The target is the GRAM domain-containing protein from the Asgard group.

Target sequence: MVKKVFQKRISEIRDKFKGKNIIISLNSANFFGQDSYKSRQIRGNGVLVLTQEELYFEMWHPKKVLKIPTTTILKVEITKSFLRKSVFRKLLKVMFQNENGEEEAAAWWVSSLDKWIEELEKVKQ

Starting binder, a minibinder: QNEAVKALAKEYVEDIKKEAKGASDEEQLRIVNDAINSPFDQVDLDDDEFAEFMDLLVEWLIED

Co-folded model of the target and the binder:
């Protein structure tokens, strides 16, 4: 049954945060990509989690993990375009400094976008 | 009144469940993920209606 498969996959992801204080999370955030992947973009849905320490995304399938330490977040904004494409929905865009010291952005569609912006601005400092 | 949004979501969910029926666990993940991507290109809803539509899909397909 489809629901059991997803409950198992989502539990696998959420168990990584057992004992941590989750500020806000979403089991189905639609990932629109990130700058560093260039032509290797993988579009998909996954679990998005915010804690005091990180913004964490893990795709349901295929497995892809993006970890953004909150100390590396440079800017949080709403956009209707990403990777030079117009998107007819408001997206959460997060600009951050990646592991190579380069500025990079990633974007998602999330429900309750205003809440995500609010909580990200608080932890970004 | 979001009866139209609920009806659209119900049709979408039923189609997805039919496609995923009998598939392996990995294939079910792929099928649903692909299907949840397509509303961004295919449904003509305002932002509030779209959010409600997506919440219903998630509730009916992957959560309680």
């Amino acid at each position: 049954m489809v629901k059991k498969v997803f409950q198992k996959r989502i539990s696998e992801i959420r168990d990584k945060f057992k004992g941590k204080n989750i500020i806000i999370s979403l089991n189905s955030a639609n990932f629109f990509g990130q700058d560093s992947y260039k032509s290797r973009q993988i579009r998909g849905n996954g679990v998005l989690v915010l804690t005091q320490e990180e913004l964490y995304f893990e795709m349901w399938h295929p497995k892809k993990v993006l970890k953004i330490p909150t100390t590396t977040i440079l800017k949080v904004e709403i956009t209707k375009s990403f990777l030079r494409k117009s998107v007819f929905r408001k997206l959460l865009k997060v600009m951050f400094q990646n592991e190579n010291g380069e500025e990079e952005a990633a974007a998602w569609w999330v429900s309750s976008l205003d809440k995500w912006i609010e909580e990200l601005e608080k932890v970004k400092q | 009144q979001n009866e139209a949004v609920k009806a659209l979501a119900k049709e979408y969910v039923e189609d997805i469940k039919k496609e995923a029926k009998g598939a392996s666990d990995e294939e079910q993940l792929r099928i649903v993920n692909d299907a949840i991507n397509s509303p961004f290109d295919q449904v003509d809803l305002d932002d509030d209606e779209f959010a409600e539509f997506m919440d219903l899909l998630v509730e009916w397909l992957i959560e309680d």

Every structure, contact and change in binding described here is the output of computation; nothing has been measured in a laboratory.

## Trial 1

The first trial makes three mutations in the starting design: L29N, F50E and V58Q. The outcome is a large predicted loss, so the starting design remains the incumbent. In it, L29 on helix 2 lies against target residues V5, F6, R9 and H61. On helix 3, F50 covers R89 and W109 of the target, and V58 rests on S28. With the mutations in place, the model no longer settles on a trustworthy arrangement of the complex, so no new contacts can be read. All three replace an apolar side chain with a polar or charged one, which probably weakens a largely apolar contact surface. The trial cannot say which mutation matters most.

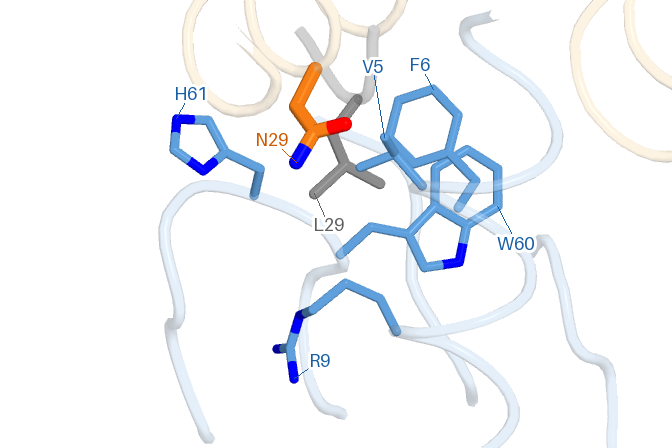
Close-up of L29N, with the old side chain in gray, the new one in orange and target residues V5, F6, R9, W60 and H61 in blue. In every panel, a dashed line is a polar contact in that particular model; some don't hold up in repeat predictions, and the text doesn't count them.

## Trial 2

Two helix 2 mutations, E26Q and F40M, are tried on the starting design. Together they bring a plain predicted loss, and neither is kept. E26 sits against the target's H61, and Q26 stays in touch with it through a hydrogen bond. The larger change is at position 40. F40 lies among N30, F32, R89 and W109 of the target, whereas M40 reaches only N30 and W109. Elsewhere, the binder's Q28 gains contact with V5 and its D41 forms a salt bridge with R43, but these additions do not rescue the prediction. A likely reason is that methionine lacks the flat aromatic face that phenylalanine offers to F32 and W109.

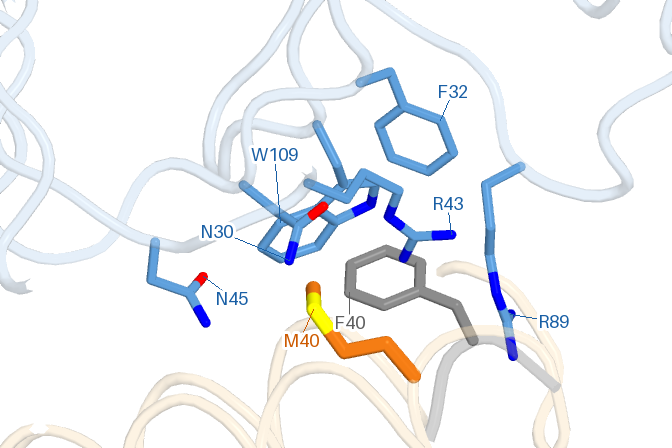
Close-up of F40M, with target residues N30, F32, R43, N45, R89 and W109.

## Trial 3

L29Y, L45F and D46K go into the starting design together. This trial gives a plain predicted gain, and all three mutations carry forward in the new incumbent. On helix 2, Y29 keeps L29's contacts with V5, F6, R9 and H61 of the target and adds W60. The other two mutations are in the loop between helices 2 and 3. Position 45 holds R89 through a backbone hydrogen bond, which survives the change of side chain, and position 46 only grazes R89 before and after. The binder's N33 loses its contact with G44. Tyrosine's larger aromatic ring probably helps it reach W60, though the trial does not separate L29Y from its companions.

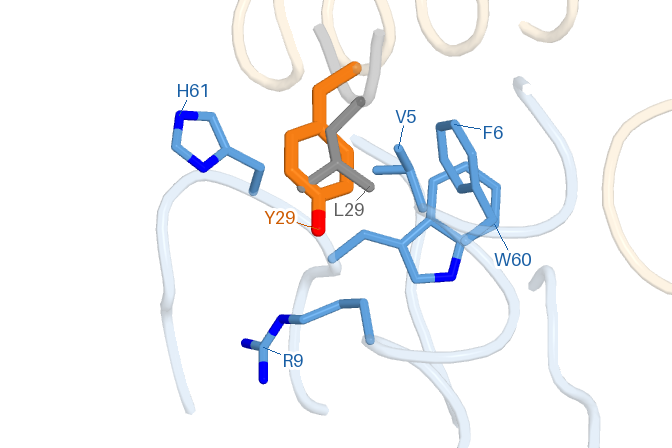
Close-up of L29Y, with target residues V5, F6, R9, W60 and H61.

## Trial 4

The next pair is F45L, which restores the starting residue in the loop, and A51E on helix 3. Another plain predicted gain follows, and both mutations join the incumbent. L45 retains the backbone hydrogen bond to R89, so that contact is indifferent to the swap. At position 51, alanine is too small to do more than brush the target's W109. E51 lies against W109 and S111, and its side chain hydrogen-bonds to S111 and to the backbone of S112. The binder's D55 also picks up a hydrogen bond to S111. The longer, polar glutamate plausibly suits this serine-bearing loop, although F45L changed at the same time.

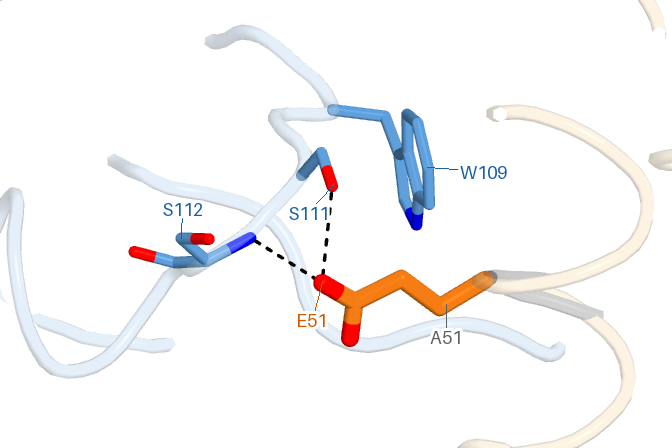
Close-up of A51E, with target residues W109, S111 and S112.

## Trial 5

Here the incumbent receives E3P on helix 1, V32I on helix 2 and M54I on helix 3. The predicted loss is large, and the incumbent stands. The mutated positions themselves show little damage: position 3 has no steady target contact in either version, I32 keeps V32's contact with F6 and adds V2, and I54 still meets W109. The losses are nearby, where Y29 gives up R9 and W60 and D25 gives up V5. V43 gains a backbone hydrogen bond to R89. The weakened Y29 contacts may contribute, but the listed contacts do not fully explain so large a drop or assign it to one mutation.

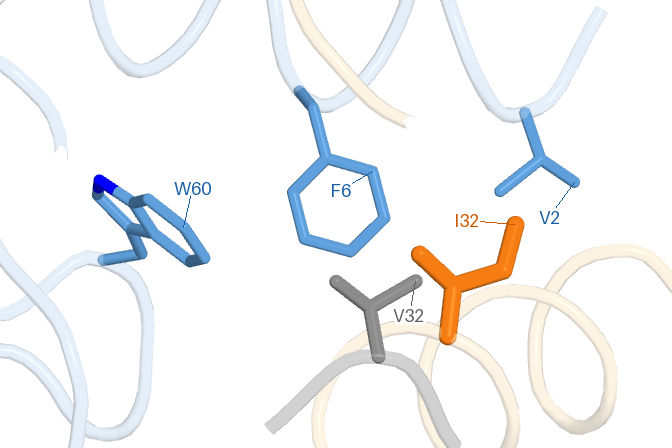
Close-up of V32I, with target residues V2, F6 and W60.

## Trial 6

Y29L and D55E are introduced together, the first returning position 29 to its original leucine. The prediction worsens plainly, and the incumbent is unchanged. L29 keeps V5, F6, R9 and H61 of the target but loses W60. On helix 3, D55 hydrogen-bonds to S111, while E55 only skims it. In the loop, a backbone hydrogen bond to R89 passes from Q42 to V43, and V43 leaves F88. Q28 also loses contact with V2, while N33 gains G44. The smaller, non-aromatic leucine probably gives less cover to W60, but D55E may share in the loss.

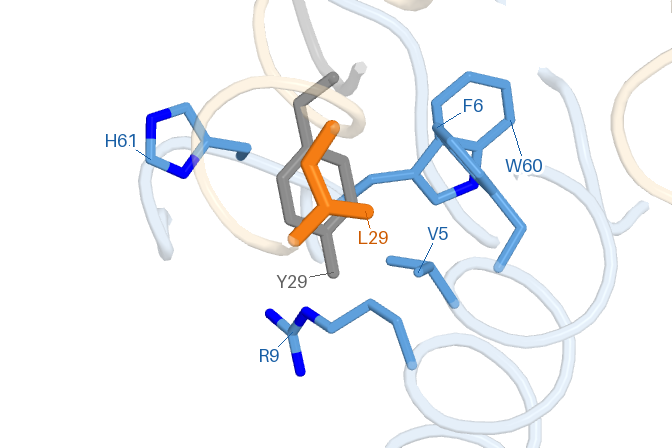
Close-up of Y29L, with target residues V5, F6, R9, W60 and H61.

## Trial 7

This trial combines K17Q on helix 1 with Q28M and D41E on helix 2. The prediction is essentially level with the incumbent, which is retained. Positions 17 and 41 have no steady contact with the target before or after. Q28 touches V2 and hydrogen-bonds to its backbone; M28 gives up that bond and instead lies against M1, V2 and V5. Apolar contact may roughly repay the lost hydrogen bond. N33 loses its contact with W60, and the backbone bond to R89 again moves from Q42 to V43, which leaves F88.

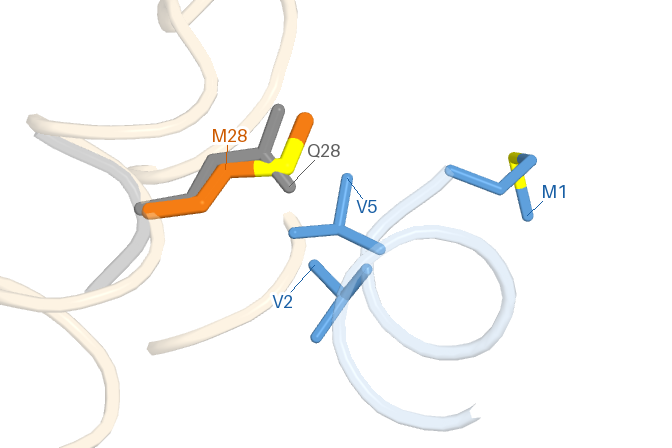
Close-up of Q28M, with target residues M1, V2 and V5.

## Trial 8

D25P, N33S and D41E, all on helix 2, are added to the incumbent. They produce a plain predicted loss and are dropped. P25 still touches V5, and position 41 remains clear of the target. The visible change is at position 33. The N33 side chain hydrogen-bonds to N45, both to its side chain and to its backbone, and rests against W60. S33 merely grazes those two residues. Serine is shorter than asparagine and lacks its amide, which probably costs the design this polar link. Proline within a helix could also do harm, so N33S cannot take all the blame.

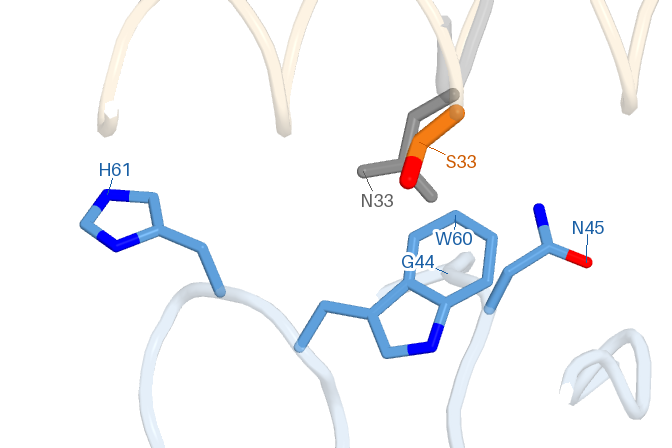
Close-up of N33S, with target residues G44, N45, W60 and H61.

## Trial 9

Q42K in the loop and E63S near the end of helix 3 are tried together. The design fares worse by a plain predicted margin, and the incumbent holds. Q42's backbone hydrogen bond to R89 disappears, and K42 has no steady target contact. E63 uses its side chain to hydrogen-bond to N27 and its backbone to bond to Q7; S63 retains neither, making a backbone bond to K3 instead. E51 also loses its hydrogen bond to S111. Serine's short side chain is a likely reason for the lost N27 contact, but the share due to each mutation is unknown.

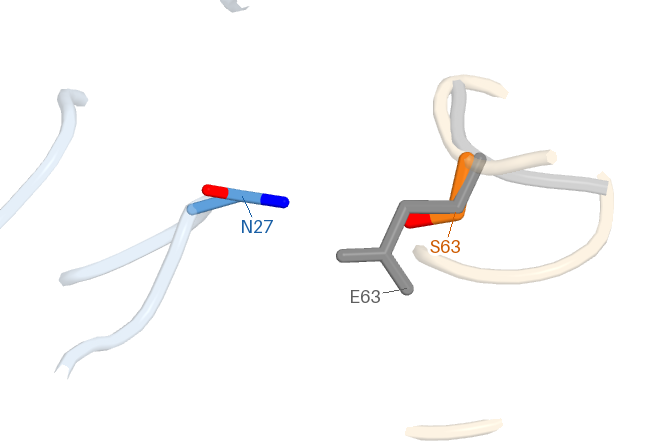
Close-up of E63S, with target residue N27.

## Trial 10

Two neighbors on helix 3 change at once: F50W and E51H. A large predicted loss results, leaving the incumbent in place. W50 still covers R89 and W109, just as F50 does. H51 keeps only W109, losing S111 and the hydrogen bond to the backbone of S112. D55 drops its hydrogen bond to S111 as well, while N37 gains contact with R43 and N33 loses W60. The missing polar contacts around the serines are the clearest change and may account for part of the loss. Even so, the bulkier W50 cannot be cleared, since the two were never tried apart.

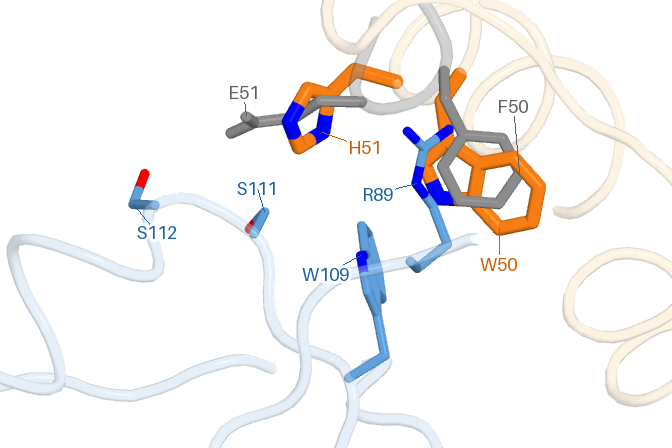
Close-up of F50W and E51H, with target residues R89, W109, S111 and S112.

## Trial 11

Helix 3 takes three mutations: M54Q, D55E and I62L. The predicted loss is again large, and none is kept. Q54 still lies against W109, as M54 does, but offers it a more polar side chain. E55 rests on S111 without the hydrogen bond that D55 makes. L62 holds F6 and W60 of the target but loses I10. The hydrogen bond from E51 to S111 is also gone. A polar group against the aromatic W109 is probably unfavorable, yet any of the three mutations could be responsible for much of the drop.

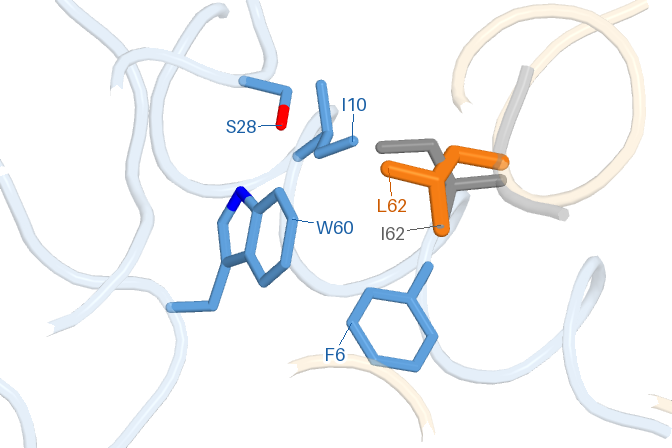
Close-up of I62L, with target residues F6, I10, S28 and W60.

## Trial 12

K17Q and D41E return, this time without a change at position 28. The prediction barely differs from that of the incumbent, which stays. Neither position has a steady target contact in either version, which fits the lack of effect. The loop shifts as before: V43 takes over the backbone hydrogen bond to R89 from Q42 and leaves F88. Since the same pair plus Q28M also came out level in trial 7, Q28M itself appears to make little difference.

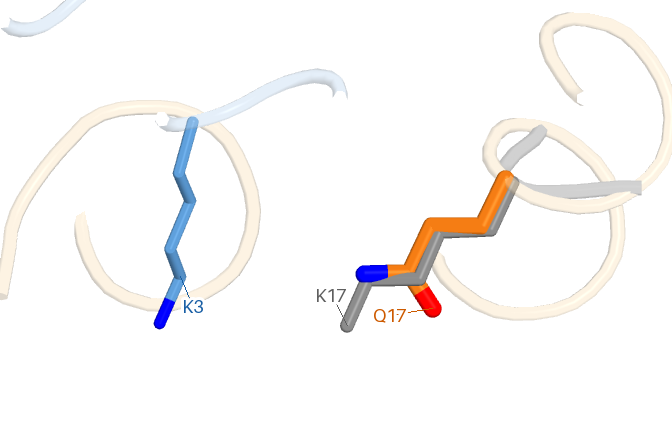
Close-up of K17Q, with target residue K3.

## Trial 13

I36H and F40M on helix 2 are combined with E51Q on helix 3. The result is a large predicted loss, and the incumbent is kept. On paper, H36 gains contacts: beyond I36's N45 and W60, it reaches S28 and N30 and forms several hydrogen bonds. M40 loses R89 while holding N30, F32 and W109. Q51 keeps S111 and the bond to the backbone of S112, but loses W109 and the hydrogen bond to S111. More hydrogen bonds therefore do not ensure a better prediction. Exchanging apolar I36 for a polar ring may carry a cost that the contacts do not show, though all three mutations remain suspects.

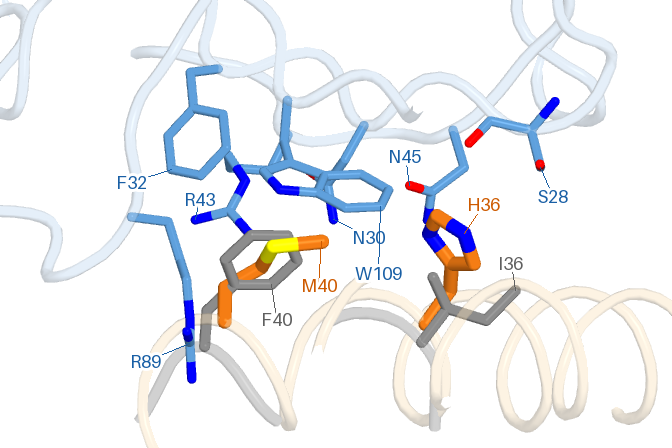
Close-up of I36H and F40M, with target residues S28, N30, F32, R43, N45, R89 and W109.

## Trial 14

The incumbent now takes D25T, F50E and E63A. The prediction falls by a large margin, and the mutations are discarded. The incumbent has D25 against V5, F50 against R89 and W109, and E63 bonded to Q7 and N27. For the mutant, the model gives no reliable placement, so the fate of these contacts is unknown. F50E was also present in trial 1, where the placement failed in the same way. Putting a negative charge in place of an aromatic ring beside W109 is a plausible cause, but the companions differ and F50E was never tested alone.

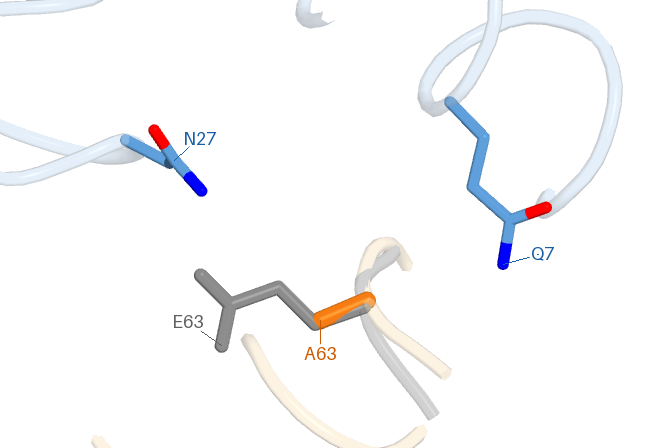
Close-up of E63A, with target residues Q7 and N27.

## Trial 15

K46L in the loop and D64N at the chain's end are made together. They leave the prediction about where it was, and the incumbent is retained. Position 46 only grazes R89, whether lysine or leucine. D64 lies at the edge of K3, and N64 adds an equally light touch on Q7. Both mutations remove a charge, but at positions with such slight contact that little effect is expected.

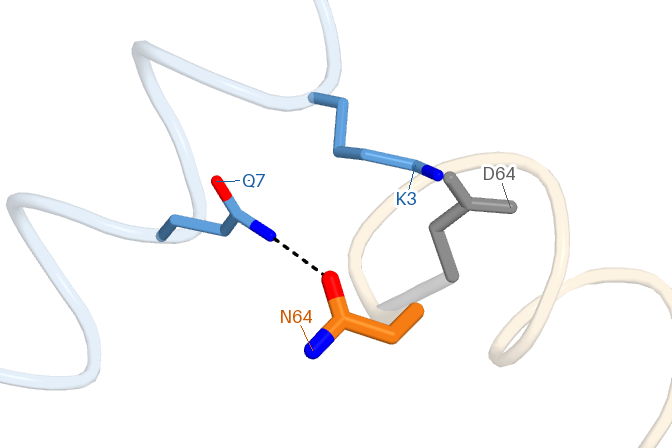
Close-up of D64N, with target residues K3 and Q7.

## Trial 16

Three mutations fall near the end of helix 3: W60F, L61R and E63L, all in the binder. The outcome is a large predicted loss, and the incumbent remains. F60 makes firmer contact with the target's K3 than the binder's W60 did. R61 also meets K3, but places one positive charge near another. L63 loses E63's bonds to Q7 and N27. Farther away, Y29 loses the target's W60, D25 loses V5, and N33 loses its bond to the backbone of N45. Repulsion between R61 and K3 probably contributes, alongside the lost E63 contacts.

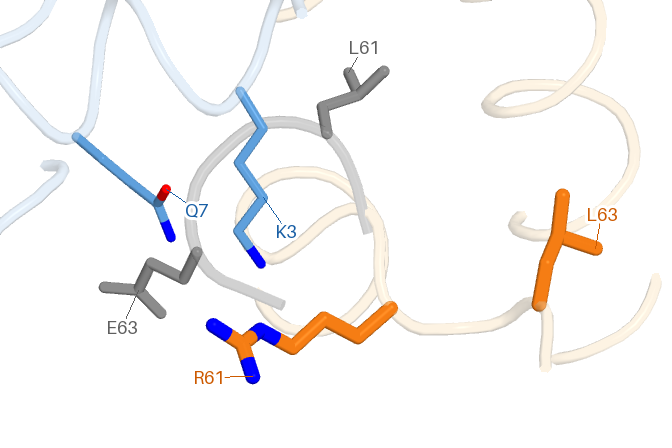
Close-up of L61R and E63L, with the old binder laid onto the new pose and target residues K3 and Q7.

## Trial 17

Y29L is tried again, now with I62V and D64E on helix 3 and at the chain's end. The predicted loss is large, and the incumbent is not replaced. As in trial 6, L29 loses W60 while keeping V5, F6, R9 and H61. V62 touches the same target residues as I62, namely F6, I10 and W60, and E64 only skims K3 and Q7. N33 gains G44 and a hydrogen bond to the backbone of H61, but E51 loses its hydrogen bond to S111. Less aromatic cover over W60 is again a reasonable partial explanation; the contacts do not show how much I62V adds.

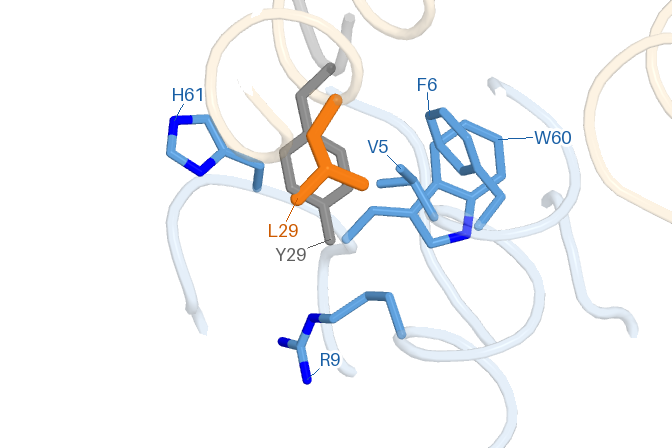
Close-up of Y29L, with target residues V5, F6, R9, W60 and H61.

## Final design

The best design is the incumbent set in trial 4. It differs from the start by L29Y, D46K and A51E, with position 45 back to leucine, and its predicted gain over the start is large.

Final binder: QNEAVKALAKEYVEDIKKEAKGASDEEQYRIVNDAINSPFDQVDLKDDEFEEFMDLLVEWLIED

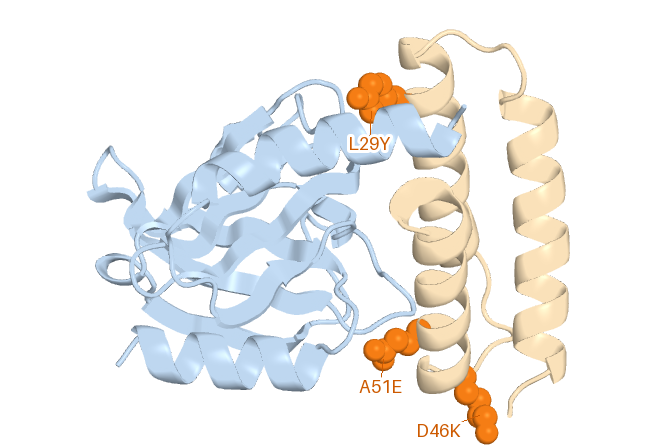
The whole final complex, with the target in pale blue, the binder in pale orange and the side chains that differ from the start as orange spheres.

## What this target wants from a binder

The predictions favor an apolar and aromatic core with polar contacts around it. On helix 2, position 29 favors tyrosine, which spans V5, F6, R9, W60 and H61; leucine and asparagine appear only in losing combinations. Phenylalanine at 40 and 50 is the safest choice beside W109 and R89. Isoleucine at 36 and 62 and methionine at 54 also belong to sets that lost ground when changed, even when most contacts survived.

Around this core, N33 supplies side-chain hydrogen bonds to N45. E51 and D55 address S111, with E51 also reaching S112, and E63 reaches N27. Polar side chains of the right length seem to matter here, since the shorter or differently charged substitutes tried at 33, 51 and 63 all came with predicted losses, as did the longer glutamate at 55.

The main things to avoid are a negative charge at position 50, polar replacements in the apolar core, and added positive charge near K3. These cautions rest on combined mutations, so none is proven singly. Positions 17 and 41 tolerate the conservative changes tried, and 28, 46 and 64 also accept some substitutions at little predicted cost. They offer room for other design needs, but little sign of better binding.